Designing a nanobody against a glutaredoxin domain-containing protein

The target is a glutaredoxin domain-containing protein from Coprobacillaceae.

Target sequence: MKKWIVCLLSLLLITGCTQKKVALPKPVTIEFYSVKTCSECIAFKKNAIPYLKKRYKDITIKMYDMDDTKTTDHYNQAINSLKDFDDEYYGLGPFIYVKGYFALLGYETDDEEILAKDIERVTNGKKPTQDFNNRRFTVK

Starting nanobody, numbered sequentially rather than by an antibody scheme: EVQLVESGGGVVQPGGSLRLSCVASRITTRLDSLAWYRQTPGNQRDWLATIIPSGGTRYADSVKGRFTVSRDNAKNTVYLQMNSLRPEDTALYYCRDLGGRYWGQGTLVTVSS

Backbone model:
């Protein structure tokens, strides 16, 4: 039975139309680094974070404010774990680090769908897609 | 609209020092991550250094050990301290706010004897 048919049928059941959360093979932490004036950072918080939280039960999102002095060490550790990260990109936001797997630099509308696909791939031992191109940086 | 204002450019002898400043024109706008660039005639702008609001820094290899970026949050100002200046450091120096992606107008540094 296709998912869209199941959702249509559950309208009659009031509480029965639920999109089950996806179980990841292991828990995933995302470290989200933002600056206050960054419109893409605001859009990620508004669109991508709710999408990921609704979709997965095994995902933790940690928020880091670039104005907080405690953020520097976390940010530097994340950057230093990445392959081929150009220092010229240092300080650009948003910086979205899927801990242990890859980071995404920047946010564009609908990136959360690609991000979800890549999270599922990497947690299942596959390489991420090429859909982010030069905006994605894998861990060493 | 936010304008970045660079200052502190001028003429200096080789081996000399100069400090550039970058400030937002509106005092209510806090500077985000800020990067310094320079441009020589006929060339692209070269990235030199970046400072994040919490104090982390990165430098281009060409200026490591000679240039220092720093931040004074009370003055909403970012500085570029340039030491051991060489004739090849002669350029127009720009600051750029990476959060809002604004550029300043530039300040000219000339290193000559």
């Amino acid at each position: 039975m296709k998912k869209w048919i199941v959702c249509l049928l559950s309208l009659l059941l009031i509480t029965g139309c639920t999109q089950k959360k996806v179980a990841l093979p292991k828990p995933v932490t995302i470290e989200f680094y933002s600056v206050k004036t960054c419109s893409e950072c605001i859009a990620f918080k508004k669109n991508a974070i709710p999408y990921l939280k609704k979709r997965y039960k095994d995902i933790t999102i940690k928020m880091y404010d670039m104005d907080d002095t405690k953020t520097t060490d976390h940010y530097n550790q994340a950057i230093n774990s990445l392959k081929d990260f150009d220092d010229e990109y240092y300080g650009l936001g948003p910086f979205i680090y899927v801990k242990g797997y890859f980071a995404l630099l920047g946010y564009e509308t609908d990136d959360e769908e690609i991000l979800a696909k890549d999270i599922e791939r990497v947690t299942n031992g596959k390489k991420p897609t090429q859909d982010f191109n030069n905006r994605r940086f894998t861990v060493k | 609209e936010v304008q970045l204002v660079e200052s502190g450019g001028g003429v200096v002898q080789p081996g000399g020092s100069l400090r550039l400043s970058c400030v937002a024109s509106r005092i209510t706008t806090r500077l985000d991550s800020l990067a310094w660039y320079r441009q020589t005639p006929g060339n692209q702008r070269d990235w030199l250094a970046t400072i994040i609001p919490s104090g982390g820094t990165r430098y281009a290899d060409s200026v490591k050990g000679r240039f220092t970026v720093s931040r004074d949050n009370a003055k909403n100002t970012v500085y570029l301290q340039m030491n051991s200046l060489r004739p090849e450091d002669t350029a127009l120096y720009y600051c750029r706010d990476l959060g809002g992606r604004y550029w300043g107008q530039g300040t000219l540094v000339t290193v000559s004897s």

Every structure and binding effect described here is computed, not measured.

1. What's the verdict on p.Thr50Val, p.Thr57Gly and p.Leu98Thr together? In the binder's CDR2, Thr50 rests against target Tyr90 and Thr57 grazes it, while Leu98 in CDR3 meets target Leu92. Unfavourable, with far weaker predicted binding. The mutant cannot be placed reliably on the target. Losing a hydrophobic leucine pairing may contribute, but no single swap can be blamed. The starting design remains the current lead.

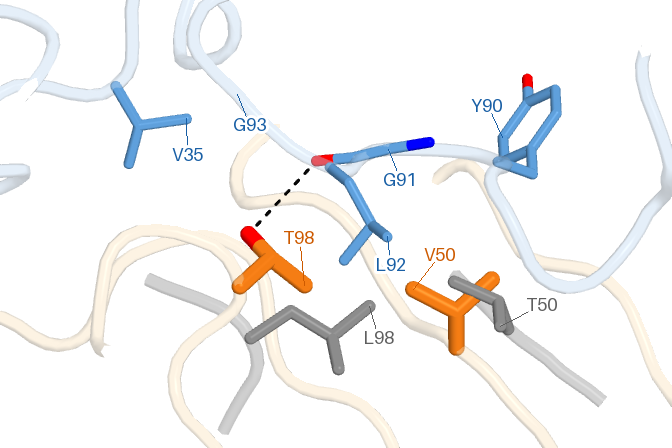
The binder's p.Leu98Thr and p.Thr50Val, with old side chains in gray, new ones in orange, and target residues including Tyr90, Gly91 and Leu92 in blue. Only one of the repeated predictions is pictured each time, with dashes for its possible hydrogen bonds; only those that persist from model to model count as bonds in the text.

2. Would you rate p.Gly56Tyr as positive, negative or null for affinity? This CDR2 glycine only skims target Thr72 and Tyr90. Positive, by prediction. The new ring lies against target Thr72, although binder Ile52 loses contact with target Tyr75, and binder Ser54 with target Thr69. Covering part of a helix where glycine offers no side chain plausibly outweighs those losses. This mutant becomes the current lead.

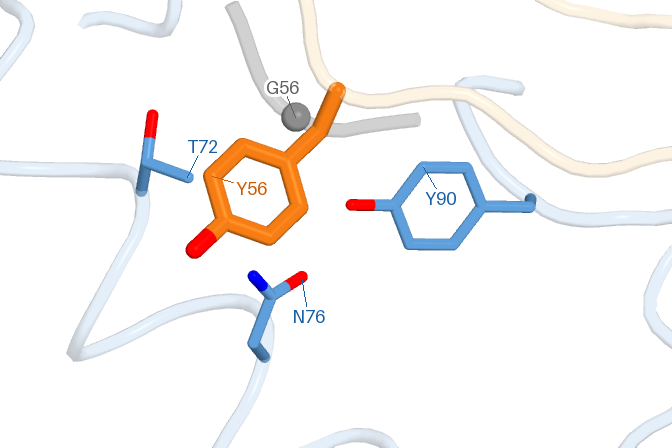
The p.Gly56Tyr swap beside target Thr72, Asn76 and Tyr90.

3. Does p.Asp32Met make a better or a worse binder? Asp32, in CDR1, sits against target Val35. A far worse binder, as modelled. Methionine finds no lasting partner. Elsewhere, binder Ile27 and Ser54 gain target Thr37 and Thr69 respectively, but binder Arg30, Ile52 and Arg58 lose their respective packing against target Asp67, Met66 and Asp87. A long, flexible side chain here seems to unsettle the wider interface, and the swap is dropped.

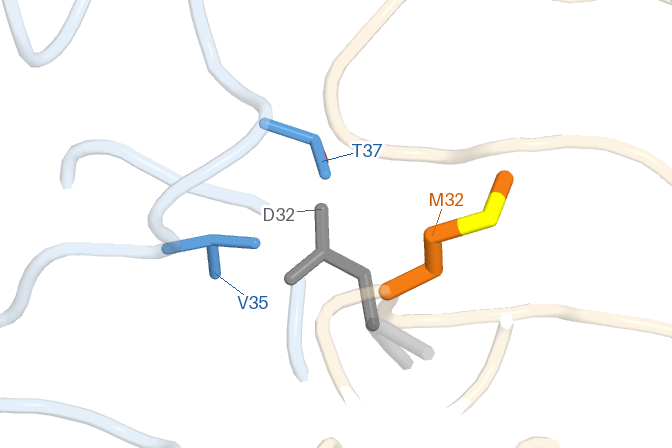
The p.Asp32Met swap with target Val35 and Thr37.

4. Does a mutant with p.Tyr56Met, p.Arg58Lys and p.Leu98Phe outperform the current lead? Binder Tyr56 touches target Thr72, Arg58 in CDR2 leans on target Tyr90 and forms a salt bridge with target Asp87, and Leu98 covers target Gly91 and Leu92. No, it is predicted to underperform. Yet Met56 adds target Asn76, and Lys58 keeps the salt bridge. Phe98 spreads across a patch including target Val35, Cys38, Met66 and Pro94, with a backbone hydrogen bond to target Gly93. These richer contacts do not explain the decline, and the lead stands.

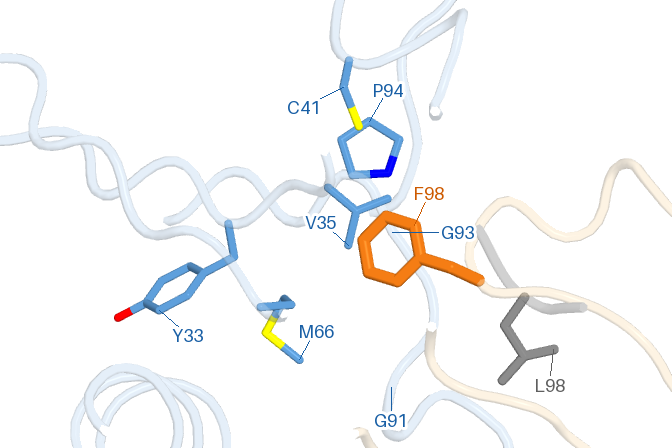
The p.Leu98Phe swap among target residues including Val35, Met66, Gly93 and Pro94.

5. What's the verdict on p.Ile52Gly, at a CDR2 residue that nestles against target Met66 and Tyr90? Strongly unfavourable, with much weaker binding expected. No dependable bound arrangement emerges. Glycine removes the hydrophobic side chain and loosens the backbone, so the likely lesson is that this nonpolar patch needs filling. The lead keeps its isoleucine.

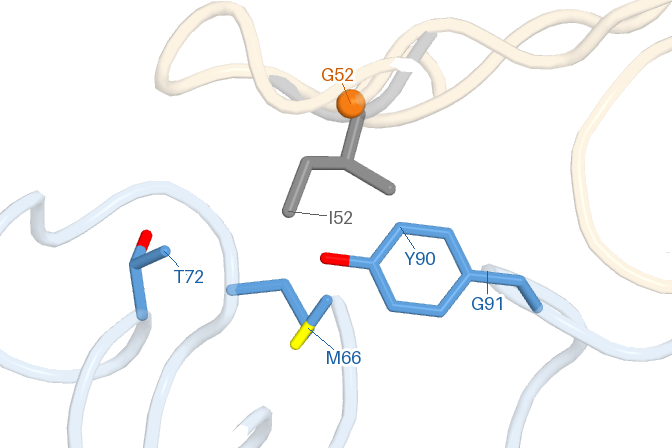
The p.Ile52Gly mutant laid onto the earlier design's pose, with target Met66, Thr72, Tyr90 and Gly91.

6. Are p.Leu31Phe, p.Arg58Gln and p.Leu98Phe, taken together, positive, negative or null for affinity? Leu31 in CDR1 has no regular partner, Arg58 engages target Asp87 and Tyr90, and Leu98 touches target Gly91 and Leu92. Heavily negative, the prediction says. The complex is too uncertain to read, so the swaps cannot be separated, and none is kept. Phe98 also appears in mutant 4, which makes it suspect without proving it harmful.

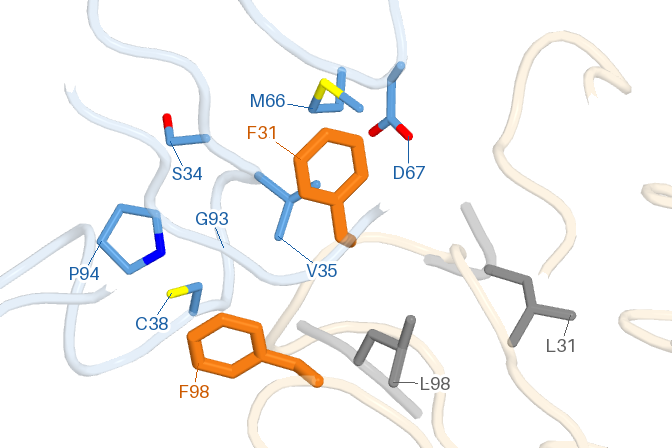
The p.Leu31Phe and p.Leu98Phe swaps overlaid on the earlier design's pose, near target Val35, Cys38, Met66 and Asp67.

7. Can you judge whether p.Thr29Tyr with p.Pro53Arg gives a better or a worse binder? Thr29 in CDR1 brushes target Thr37, and Pro53 in CDR2 rests on target Met66 and Asp67. A much worse one, by prediction, so the lead is unchanged. Tyr29 still only brushes its neighbour. Arg53 forms a salt bridge with target Asp67 but leaves Met66, while binder Arg30 and Leu98 lose packing against target Asp67 and Gly91 respectively. The new charge pair apparently cannot make up for a poorer fit.

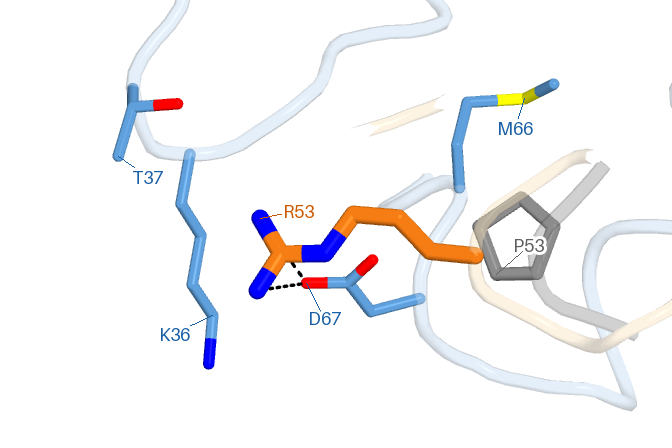
The p.Pro53Arg swap with target Lys36, Thr37, Met66 and Asp67.

8. Does p.Arg58Tyr outperform the current lead at binding? The arginine pairs with the charge of target Asp87 and lies along target Tyr90. No, it is computed to fall far behind, and it is set aside. There is no trustworthy model of its complex. Tyrosine cannot form the salt bridge, and its rigid ring may also fit badly here, so this result alone does not show that the charge is essential.

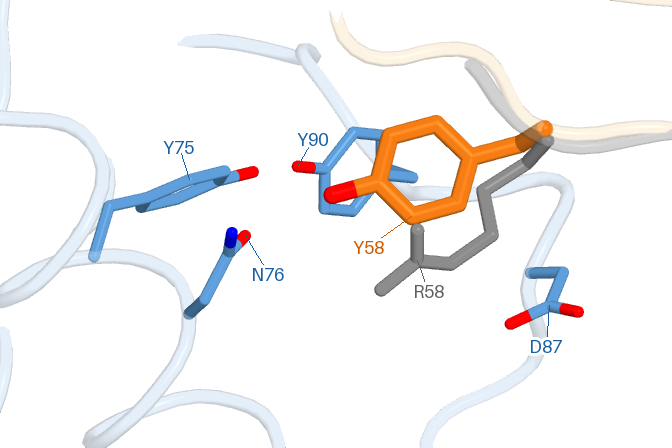
The p.Arg58Tyr mutant placed on the earlier design's pose, with target Tyr75, Asn76, Asp87 and Tyr90.

9. What's the verdict on p.Leu31Lys plus p.Arg58Asn? Binder Leu31 makes no consistent contact, whereas Arg58 meets target Asp87 and Tyr90. Unfavourable, with a large predicted loss of binding. The mutant's position on the target is unresolved. The cost could come from the short, polar asparagine, the new charge in CDR1, or both. Neither swap goes forward.

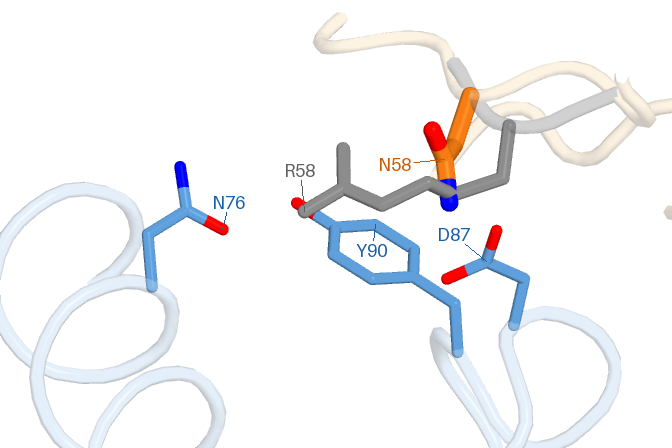
The p.Arg58Asn swap near target Asn76, Asp87 and Tyr90.

10. How would you rate p.Arg96Ser for affinity: positive, negative or null? This CDR3 arginine makes only glancing contact with target Leu92. Sharply negative, as computed, and no convincing complex forms. So faint a contact does not account for the loss. Arg96 may instead support the shape of the binder's own loop, and it stays.

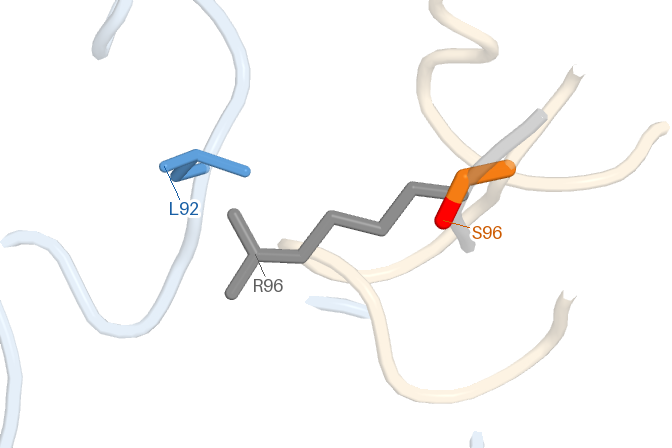
The p.Arg96Ser swap beside target Leu92.

11. Do p.Asp32His, p.Ile52Leu and p.Gly99Ser make a better or a worse binder? Binder Asp32 touches target Val35, Ile52 meets target Met66 and Tyr90, and Gly99 in CDR3 just reaches target Val35 and Cys38. A better binder, by prediction. His32 keeps target Val35 and hydrogen-bonds to target Asp67, Leu52 adds target Tyr75, and Ser99 settles against target Val35. Binder Ser54 regains target Thr69 and Arg58 hydrogen-bonds to target Asn80, though binder Ser33 and Pro53 lose packing against target Gly91 and Met66 respectively. Adding partners while keeping the main old ones probably helps, but no swap earns the credit alone. All three enter the current lead.

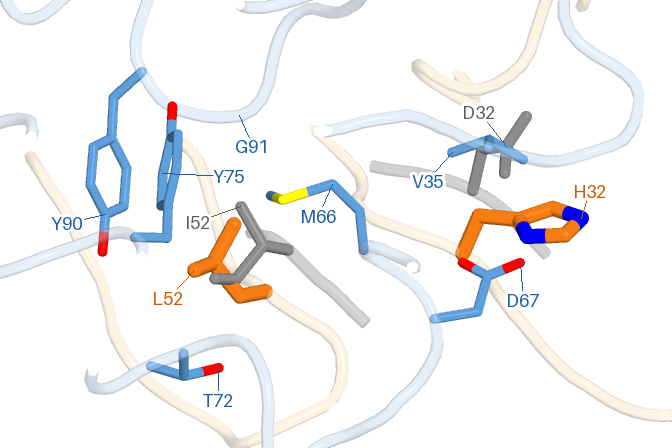
The p.Ile52Leu and p.Asp32His swaps among target residues including Val35, Met66, Asp67, Tyr75 and Tyr90.

12. Does p.Pro53Arg on its own outperform the current lead, in which the proline rests only on target Asp67? No, it is expected to underperform. Arginine touches the same aspartate, this time without a salt bridge, and binder Arg58 loses its hydrogen bond to target Asn80. Together with mutant 7, this suggests that compact, rigid proline holds CDR2 in a useful shape. Proline is retained.

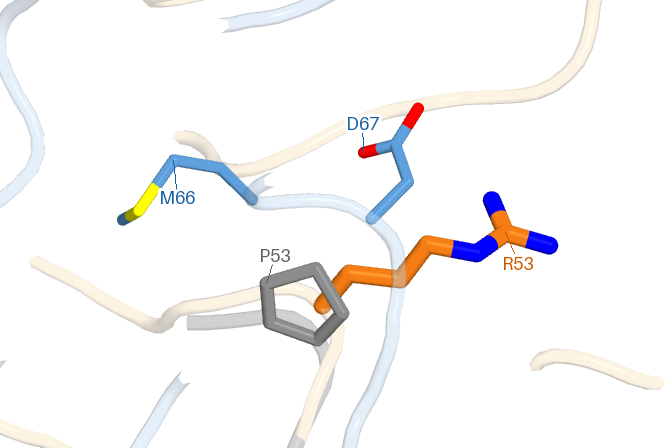
The p.Pro53Arg swap next to target Met66 and Asp67.

13. What's the verdict on p.Arg58Val with p.Arg101Thr? Binder Arg58 has its salt bridge to target Asp87, a hydrogen bond to target Asn80 and contact with target Tyr90. Arg101 in CDR3, paired with target Glu40 in the starting design, now has no stable partner. Favourable: predicted binding improves. Val58 keeps only target Tyr90, and Thr101 remains unengaged. Binder Tyr56 gains target Tyr90, while Leu52 trades target Tyr75 for Thr72. The salt bridge is thus dispensable in this setting. Perhaps a small hydrophobic side chain lets CDR2 close around target Tyr90, although neither swap is tested alone. Both join the current lead.

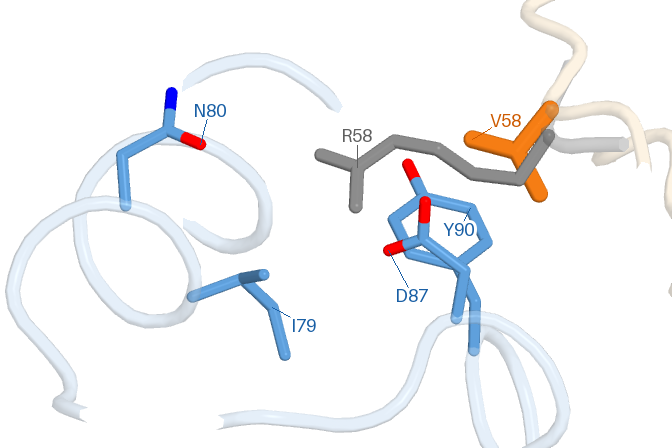
The p.Arg58Val swap with target Ile79, Asn80, Asp87 and Tyr90.

14. Is the pair p.Tyr56Phe and p.Ser99Arg positive, negative or null for affinity? Binder Tyr56 spans target Thr72, Asn76 and Tyr90, and Ser99 touches target Val35. Very negative, according to the prediction, with no clear binding arrangement. The tyrosine hydroxyl may matter, or arginine may be too large and charged to sit beside a valine. The two explanations cannot be told apart, and the lead holds.

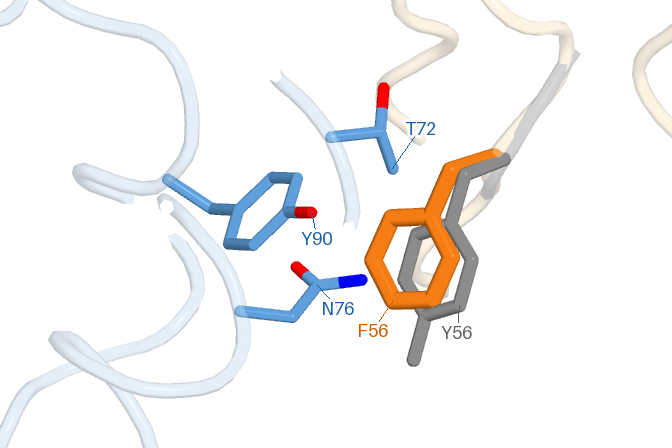
The p.Tyr56Phe swap superimposed on the earlier design's pose, with target Thr72, Asn76 and Tyr90.

15. Would p.His32Tyr turn this into a better or a worse binder? The histidine contacts target Val35 and Asp67 and hydrogen-bonds to the latter. A far worse binder, as modelled. Tyrosine still touches target Asp67 but loses both the hydrogen bond and Val35. Like methionine in mutant 3, it may be too long for a site that accepts aspartate and histidine. The lead keeps His32.

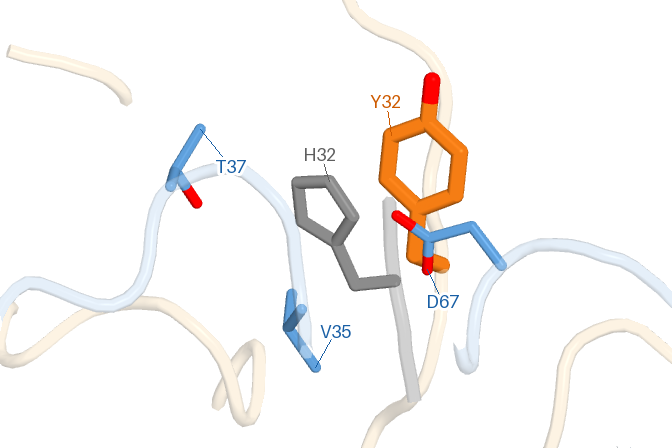
The p.His32Tyr swap near target Val35, Thr37 and Asp67.

16. Does the mutant carrying p.Pro53Leu and p.Ser54Asp outperform the current lead? In CDR2, Pro53 sits on target Asp67, while Ser54 touches target Thr69 and hydrogen-bonds to target Thr72. No, its predicted binding is far weaker, and its placement is uncertain. Leucine may relax the loop, and aspartate would bring negative charge near target Asp67. Either could be responsible, and neither is kept.

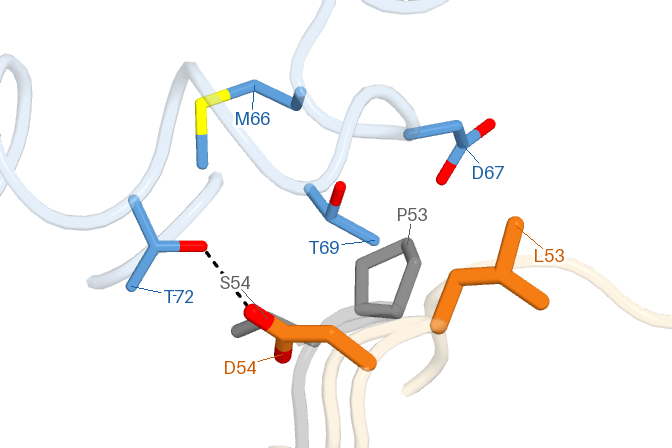
The p.Ser54Asp and p.Pro53Leu swaps with target Met66, Asp67, Thr69 and Thr72.

The best design overall is mutant 13, which carries p.Asp32His, p.Ile52Leu, p.Gly56Tyr, p.Arg58Val, p.Gly99Ser and p.Arg101Thr. It is predicted to bind far better than the starting nanobody, and its interface is modelled with confidence.

Final sequence: EVQLVESGGGVVQPGGSLRLSCVASRITTRLHSLAWYRQTPGNQRDWLATILPSGYTVYADSVKGRFTVSRDNAKNTVYLQMNSLRPEDTALYYCRDLSGTYWGQGTLVTVSS

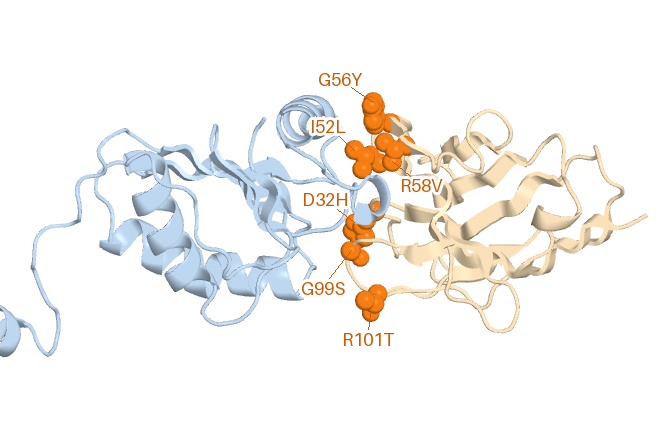
The whole final complex, with the target in pale blue, the binder in pale orange and the side chains that differ from the start as orange spheres.

What, then, does this target want from a binder? The predictions favour an interface carried mainly by CDR2. Binder Thr50, Leu52, Tyr56 and Val58 gather around target Tyr90, while framework Trp47 lies against target Asp87 and Glu88. Position 52 does best with a branched hydrophobic side chain that also reaches target Met66, and position 56 with a tyrosine along the helix bearing target Thr72 and Asn76. Position 58 accepts arginine or, in the final setting, compact valine. Rigid Pro53 and small, hydrogen-bonding Ser54 suit the target's stretch from Asp67 to Thr72.

In the other loops, the predictions favour a modestly sized polar residue at 32, with histidine linking target Val35 and Asp67. They also favour leucine at 98 against target Gly91 and Leu92, a small residue at 99, and keeping Arg96 despite its slight contact.

Single swaps argue against methionine or tyrosine at binder position 32, glycine at 52, arginine at 53, tyrosine at 58 and serine at 96. Aspartate at 54, glutamine or asparagine at 58, phenylalanine at 98 and arginine at 99 fare poorly too, but appear only alongside other swaps, so those warnings are less certain. Extra contacts or a new salt bridge do not by themselves promise better predicted binding to this target.